# Side-chain swaps in a nanobody against a Methanosarcinales DUF4258 domain-containing protein

The target is a DUF4258 domain-containing protein from Methanosarcinales, or possibly one domain of it.

Target sequence: MWKADIEHAIIHGEIIEEYEEDKPYPSCLIYGKDKKGDPIHIVCAFSSTIRVITIYHPDENKWIEYKRRK

Starting nanobody, numbered sequentially rather than by an antibody scheme: QVQLVESVGGLVQPGDSLRLSCAASGPTSSYRNMAWFRQVPGKEREFVSHIALFDSTEYADSVEGRFTISRDSAKRTVYLQMNTLAPEDTAAYYCAAVAGLVLDYRSESYYASWGQGTLVTVSS

Folding the sequences together gives this model.
Amino acid sequence: MWKADIEHAIIHGEIIEEYEEDKPYPSCLIYGKDKKGDPIHIVCAFSSTIRVITIYHPDENKWIEYKRRK
Amino acid sequence: QVQLVESVGGLVQPGDSLRLSCAASGPTSSYRNMAWFRQVPGKEREFVSHIALFDSTEYADSVEGRFTISRDSAKRTVYLQMNTLAPEDTAAYYCAAVAGLVLDYRSESYYASWGQGTLVTVSS
């Protein structure tokens, strides 16, 4: 069970990248915001259930508007 | 923002088929999770079908085997093929969409964008 603020970011966020060929399961990258309004990235995998793999604050030097890779 | 436009519904007889479409405009990512809901006047809106990332599909028990959701990414359009229609299928049908993931595809609260609805009437 995810924390409420992670669940909120997933629901209200935006899928910005798709990794259909990821192994062992397909995954996607979600742009969202934490409770302070700061950008976060959430990687989810799609096995028999949706699983959060990783959560991080995107590096502004690597991302345009935190949604597109530089 | 995603804008959703449903096709015209119709009046049909029991046993007939009807195909609804929902055209999405706006950011491409916003149409990846799309659904159909329906509402009989005086009742709560109920889940009908959902199509997700990678074209995974889900159906309400009451329509499974009769209805098929599909998507044409080239046209940014989602379809609901409704076969073997019965009077119980009479309702306003709504297209819905969300940019993020849908944790409970049956819950209307997860969908951010909604069409205006289209009436399907199945009479004897």

All structures and outcomes here come from computational prediction, and none has been confirmed by experiment.

## Step 1. F54E+L101N+V102Y

The F54E+L101N+V102Y change is predicted to hurt binding, so the starting design remains the parent sequence. In the parent, binder F54 in CDR2 lies against target E18, E20, P26 and F46. Binder L101 in CDR3 sits among target I10, I30, F46 and I50, while its neighbour V102 has no lasting contact.

The variant cannot be placed reliably, so its contacts are unknown. Putting polar groups at two hydrophobic contact points, including an acid beside two target glutamates, is a plausible cause, although no single swap can be blamed.

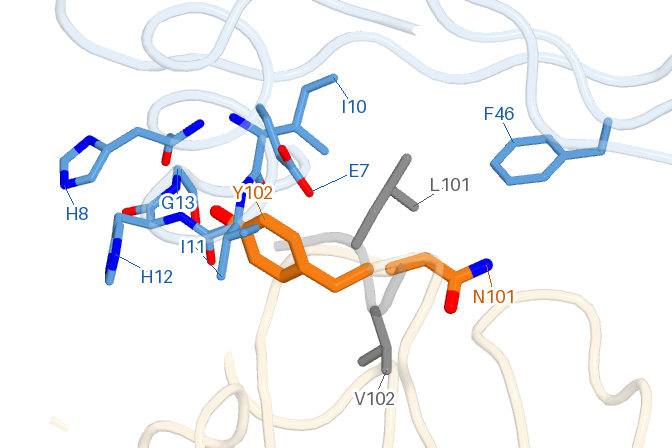
L101N+V102Y overlaid on the parent pose near target I10, I11 and F46, with old side chains in gray, new ones in orange and target residues in blue. Each close-up shows one of several predicted models, with close polar atoms joined by dashes; the description keeps to bonds found in a majority of the models.

## Step 2. F54I

F54I is modelled as a probable impairment and is dropped. The contacts of binder F54 with target P26, F46 and the two glutamates give way to an uncertain binding geometry. Isoleucine is also hydrophobic, which suggests that this site needs the reach or flat face of the phenyl ring as well.

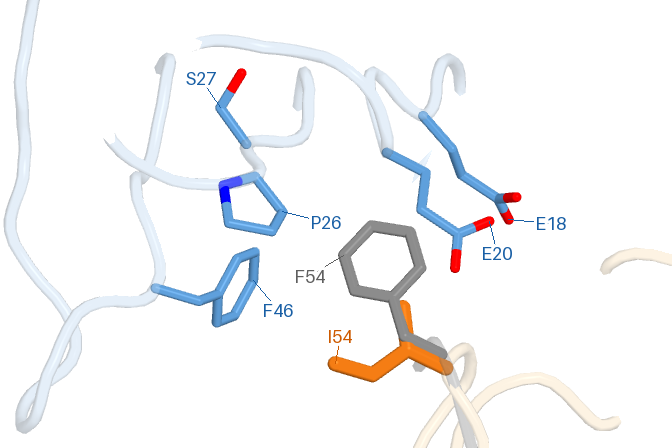
F54I overlaid on the parent pose, beside target E18, E20, P26 and F46.

## Step 3. S56W+A99S+Y110D

S56W+A99S+Y110D, compared with the parent sequence, is predicted to enhance affinity, and all three swaps are carried forward. Binder S56 in CDR2 has no stable partner, whereas W56 reaches target F46 and S47. In CDR3, A99 touches target E14 and pairs with the I15 backbone, while S99 instead hydrogen-bonds to the backbone of target H12 and G13. Binder D110 rests on target I11, as Y110 does.

Nearby, binder V98 and G100 gain contacts with target I11, and binder L101 with target C28, while binder S29 and R32 each lose a hydrogen bond. Either the added aromatic surface or the reseated CDR3 could account for the gain.

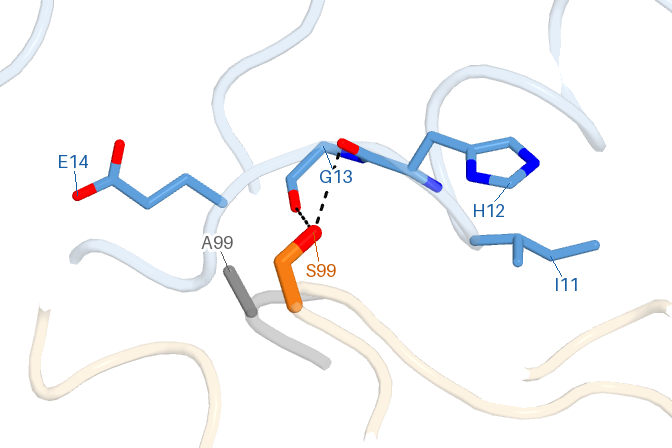
A99S beside target I11, H12, G13 and E14.

## Step 4. L53I

Here L53I is examined. Predicted binding is enhanced, and the swap joins the parent sequence. This CDR2 residue keeps its contacts with target E18, C28 and F46 and adds I15, although binder D110 slips off target I11. Branching closer to the backbone probably fits this largely nonpolar patch better at the same side-chain volume.

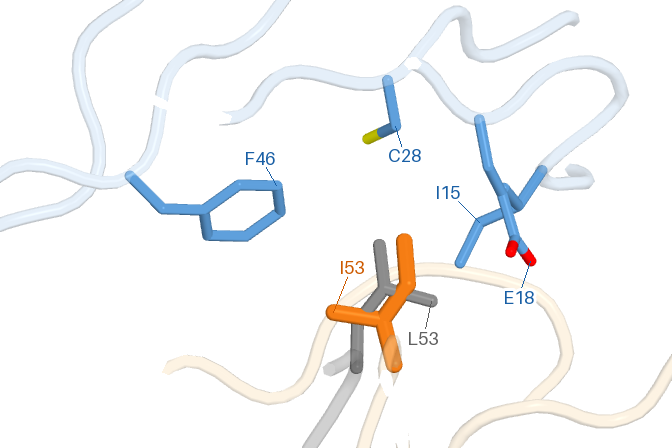
L53I among target I15, E18, C28 and F46.

## Step 5. S107P

After S107P, the binder is expected to bind more loosely, and S107 stays. Neither residue at this CDR3 position holds on to the target. Elsewhere, binder L103 leaves target W2 and I11 for I50, and binder D110 returns to target I11. Proline restricts the backbone and removes an amide hydrogen, so it may act indirectly by reshaping the loop.

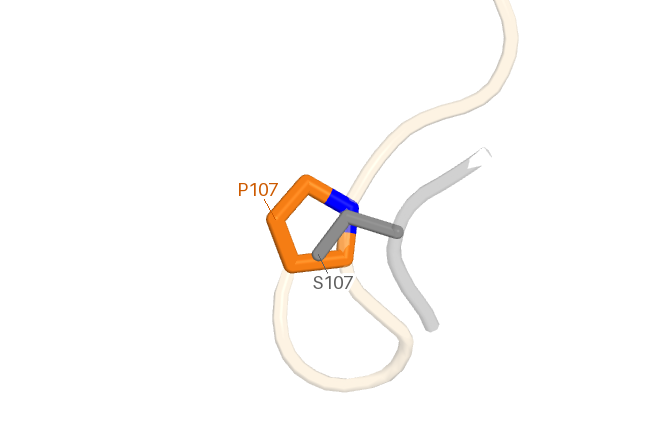
S107P, with the parent binder overlaid on the new pose and no target residue near enough to draw.

## Step 6. F54Y+L101I+L103Y

The predicted effect of F54Y+L101I+L103Y is much weaker binding, and the set is discarded. In the parent, binder F54 covers target P26 and F46, and binder L103 meets target W2, E7 and I11. Binder L101 fills a hydrophobic pocket of target I10, I15, C28, I30, C44, F46 and I50.

No dependable arrangement emerges for the variant. An added hydroxyl, altered branching in the pocket or a bulkier ring could each disturb the fit, and their effects cannot be separated.

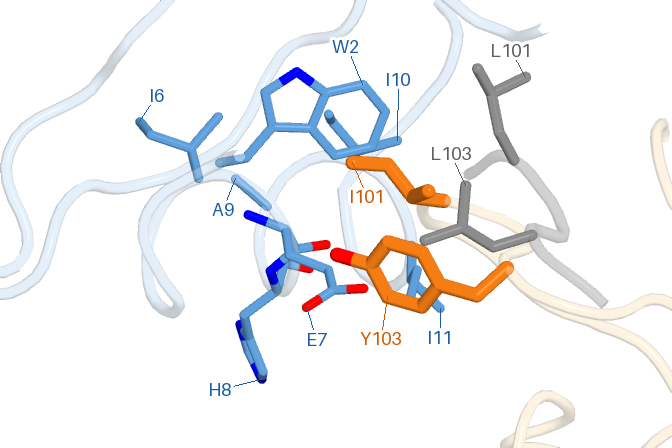
L101I+L103Y overlaid on the parent pose, near target W2, E7, I10 and I11.

## Step 7. N33T

The N33T change is predicted to help binding greatly and is kept. Binder N33 in CDR1 only grazes target I15, and T33 makes no persistent contact. Binder F54 gains target S27 and binder D110 regains target I11. Meanwhile, binder R32 loses its packing against target E18, and binder G100 its backbone bond to target G13.

These small shifts do not explain so large a gain. Threonine may help to set the shape of the binder's own loops.

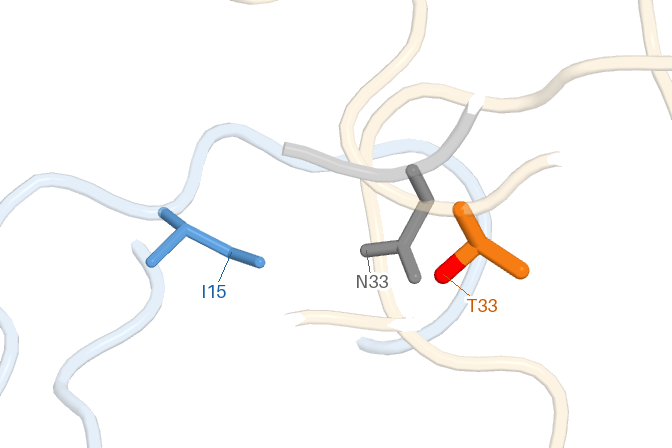
N33T near target I15.

## Step 8. V98Y

V98Y is modelled as a probable impairment, and a large one, so the parent sequence stands. Binder V98, near the start of CDR3, rests against target I11, but the tyrosine variant has no trustworthy placement. A space suited to compact valine may be too tight for a phenol ring.

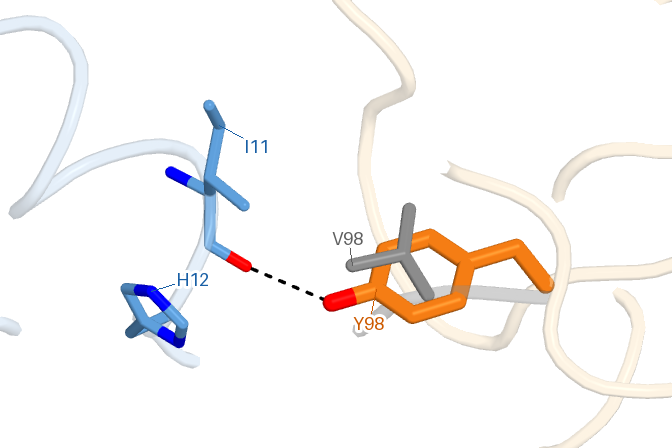
V98Y beside target I11 and H12.

## Step 9. S99H

S99H, compared with the parent sequence, is predicted to reduce affinity sharply and is not kept. The hydrogen bonds from binder S99 to the backbone of target H12 and G13 disappear, and H99 merely brushes target G13, E14 and I15. Binder S29 and F54 also lose target E14 and S27, respectively. The rigid imidazole probably cannot offer a hydrogen bond where the small hydroxyl does.

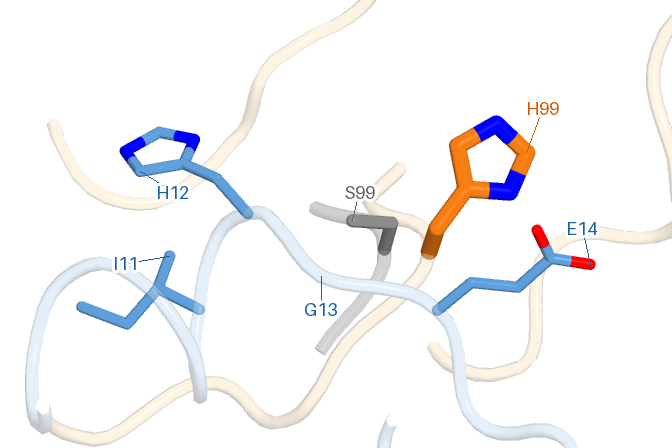
S99H beside target H12, G13 and E14.

## Step 10. A52M+E58K+V102I

This step examines A52M+E58K+V102I. Computed binding is enhanced, and all three swaps enter the parent sequence. In CDR2, binder M52 reaches target I50, which A52 does not, while position 58 has no regular partner before or after. Binder I102 lightly touches target I11 as well as the I50 that V102 already skims.

Extra nonpolar cover around target I50 is a reasonable explanation. The lysine might also suit the acidic target surface from a distance, but no swap is tested alone.

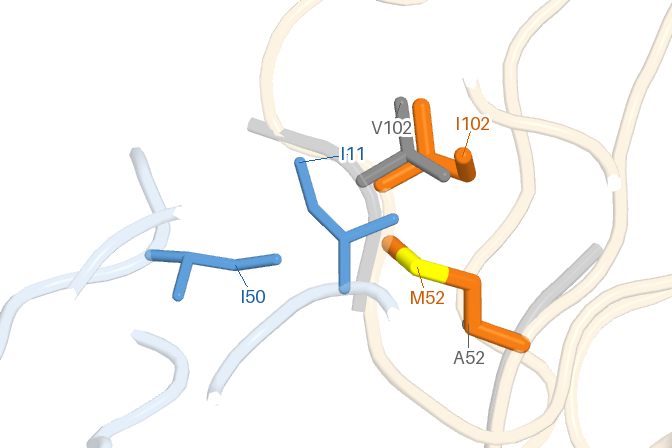
A52M+V102I near target I11 and I50.

## Step 11. R32Y+I53L+S99Q

After R32Y+I53L+S99Q, the binder is predicted to hold the target more loosely, and the parent sequence is retained. Binder R32 in CDR1 forms a salt bridge with target E18 and, in this parent, a hydrogen bond to the target I15 backbone. Y32 keeps only the packing against I15. Binder L53 has the same partners as I53. Binder Q99 preserves the serine's hydrogen bonds and adds contact with target G13 and E14, while binder S29 loses E14.

The missing salt bridge and the reversal of step 4 are both plausible costs.

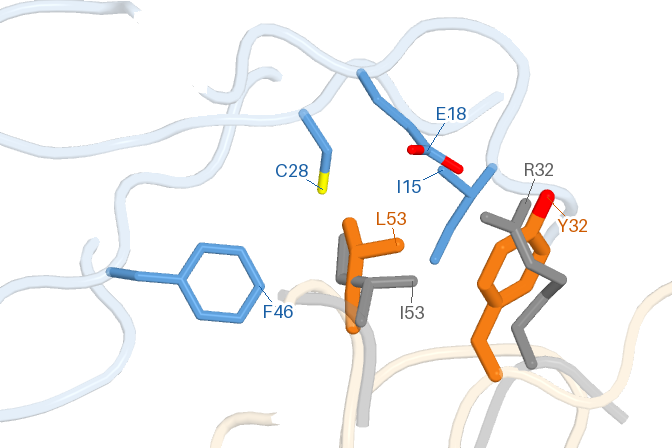
R32Y+I53L among target I15, E18, C28 and F46.

## Step 12. S29K+F54S+L101I

The expected effect of S29K+F54S+L101I is far weaker binding, so none of these swaps is kept. Binder K29 in CDR1 adds a salt bridge to its contact with target E14, but also approaches the like-charged target K67. Binder S54 loses target S27 and F46 and only skims the ring's other partners. Binder I101 keeps its backbone bond to target I10 and picks up C28, but no longer reaches I30 or C44.

Poorer packing at two central positions probably outweighs any benefit from the new charge pair.

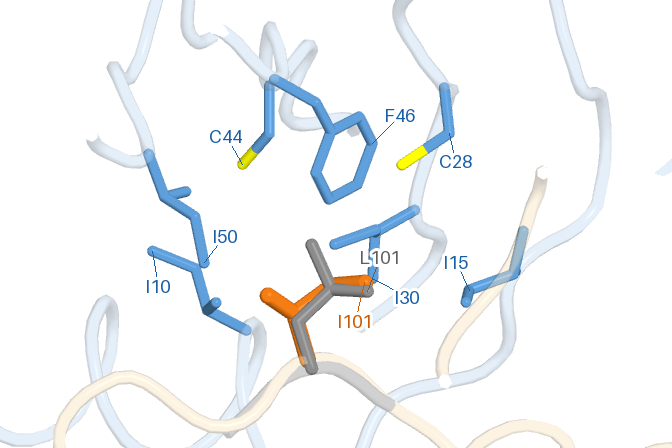
L101I among target I10, I15, C28, I30, C44, F46 and I50.

## Step 13. T33S+W56Y+D110V

The T33S+W56Y+D110V change is computed to hurt binding and is set aside. Binder W56 spans target F46, S47 and S48, whereas Y56 meets only F46. Binder V110 stays on target I11, now joined by binder L103, and position 33 still has no firm contact. The smaller ring is the visible loss, but step 7 shows that position 33 is sensitive, so removing its methyl group may matter as well.

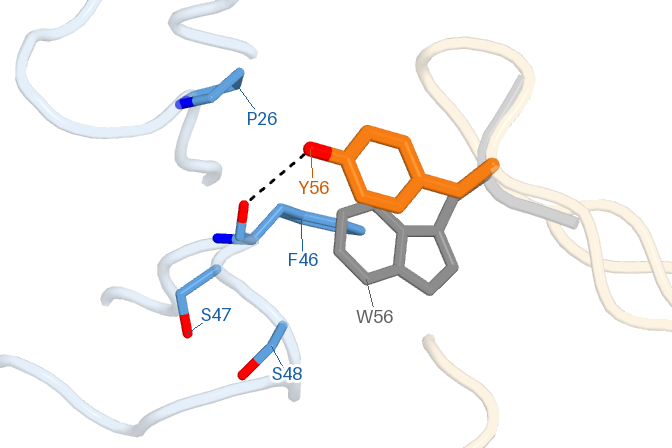
W56Y beside target F46, S47 and S48.

## Step 14. V98P

For V98P, the prediction is a probable severe impairment, and valine stays. Binder P98 loses the contact with target I11, and binder S29 comes away from target E14. Proline may distort the base of CDR3. Together with step 8, this suggests that the position needs both a compact side chain and an ordinary backbone.

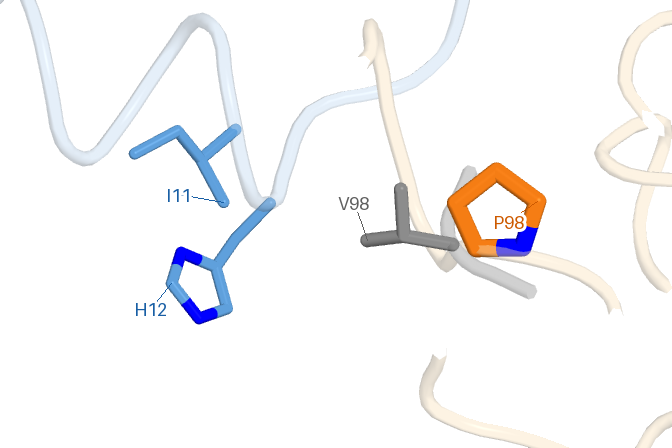
V98P near target I11 and H12.

## Step 15. W56I

W56I, compared with the parent sequence, is predicted to roughly preserve affinity, and W56 is retained. Binder I56 keeps target F46 but gives up S47 and S48. Those serine contacts therefore seem to contribute little, which makes their loss a less likely explanation for step 13.

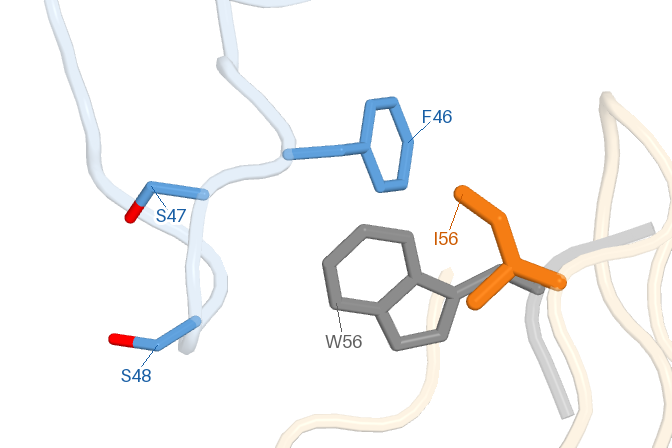
W56I beside target F46, S47 and S48.

## Step 16. R32K

Here R32K is examined. Predicted binding is essentially unaffected, and R32 remains. Binder K32 still lies against target I15 and forms the salt bridge with E18, but lacks the hydrogen bond to the I15 backbone. Read alongside step 11, this suggests that the positive charge matters more than that bond.

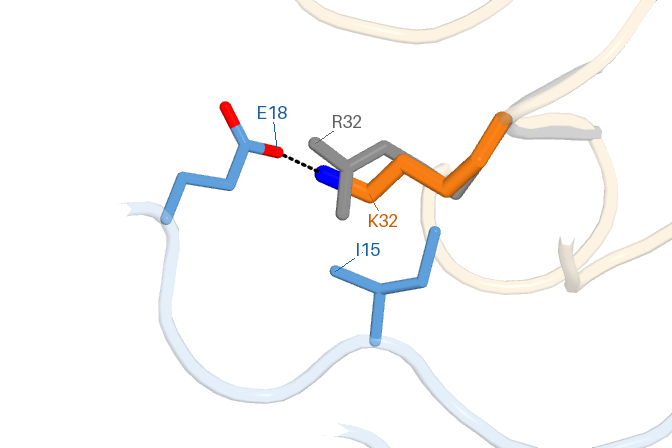
R32K beside target I15 and E18.

## The best design and what the predictions favor

The best design is the parent sequence from step 10, which carries N33T+A52M+L53I+S56W+E58K+A99S+V102I+Y110D. It is predicted to bind far better than the starting nanobody, and its interface is modelled with confidence.

Final sequence: QVQLVESVGGLVQPGDSLRLSCAASGPTSSYRTMAWFRQVPGKEREFVSHIMIFDWTKYADSVEGRFTISRDSAKRTVYLQMNTLAPEDTAAYYCAAVSGLILDYRSESDYASWGQGTLVTVSS

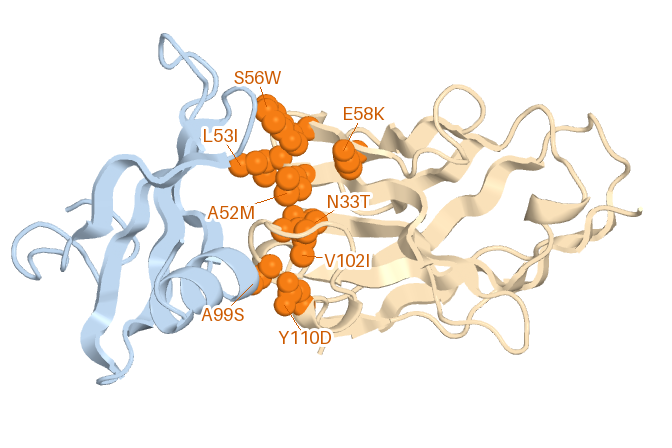
The whole final complex, with the target in pale blue, the binder in pale orange and side chains that differ from the start as orange spheres.

The predictions favor closely fitted hydrophobic side chains around target F46. Binder L101 fills the pocket that includes target I10, I30 and C44, binder F54 covers target P26 and F46, and binder I53 meets target I15 and C28. Compact binder V98 suits target I11. At the rim, either tryptophan or isoleucine serves at binder position 56, and binder M52 on target I50 belongs to a favorable set of swaps.

Among the binder's polar positions, the predictions favor a positive charge at 32 facing target E18, and serine at 99 bonding to the backbone of target H12 and G13. Threonine at 33 is strongly preferred to asparagine, despite making no direct contact.

They argue against isoleucine at 54, tyrosine at 98, histidine at 99 and proline at 98 or 107. Every variant that replaces F54 or L101 fares worse, so both are best preserved, although L101 is only ever changed together with other residues.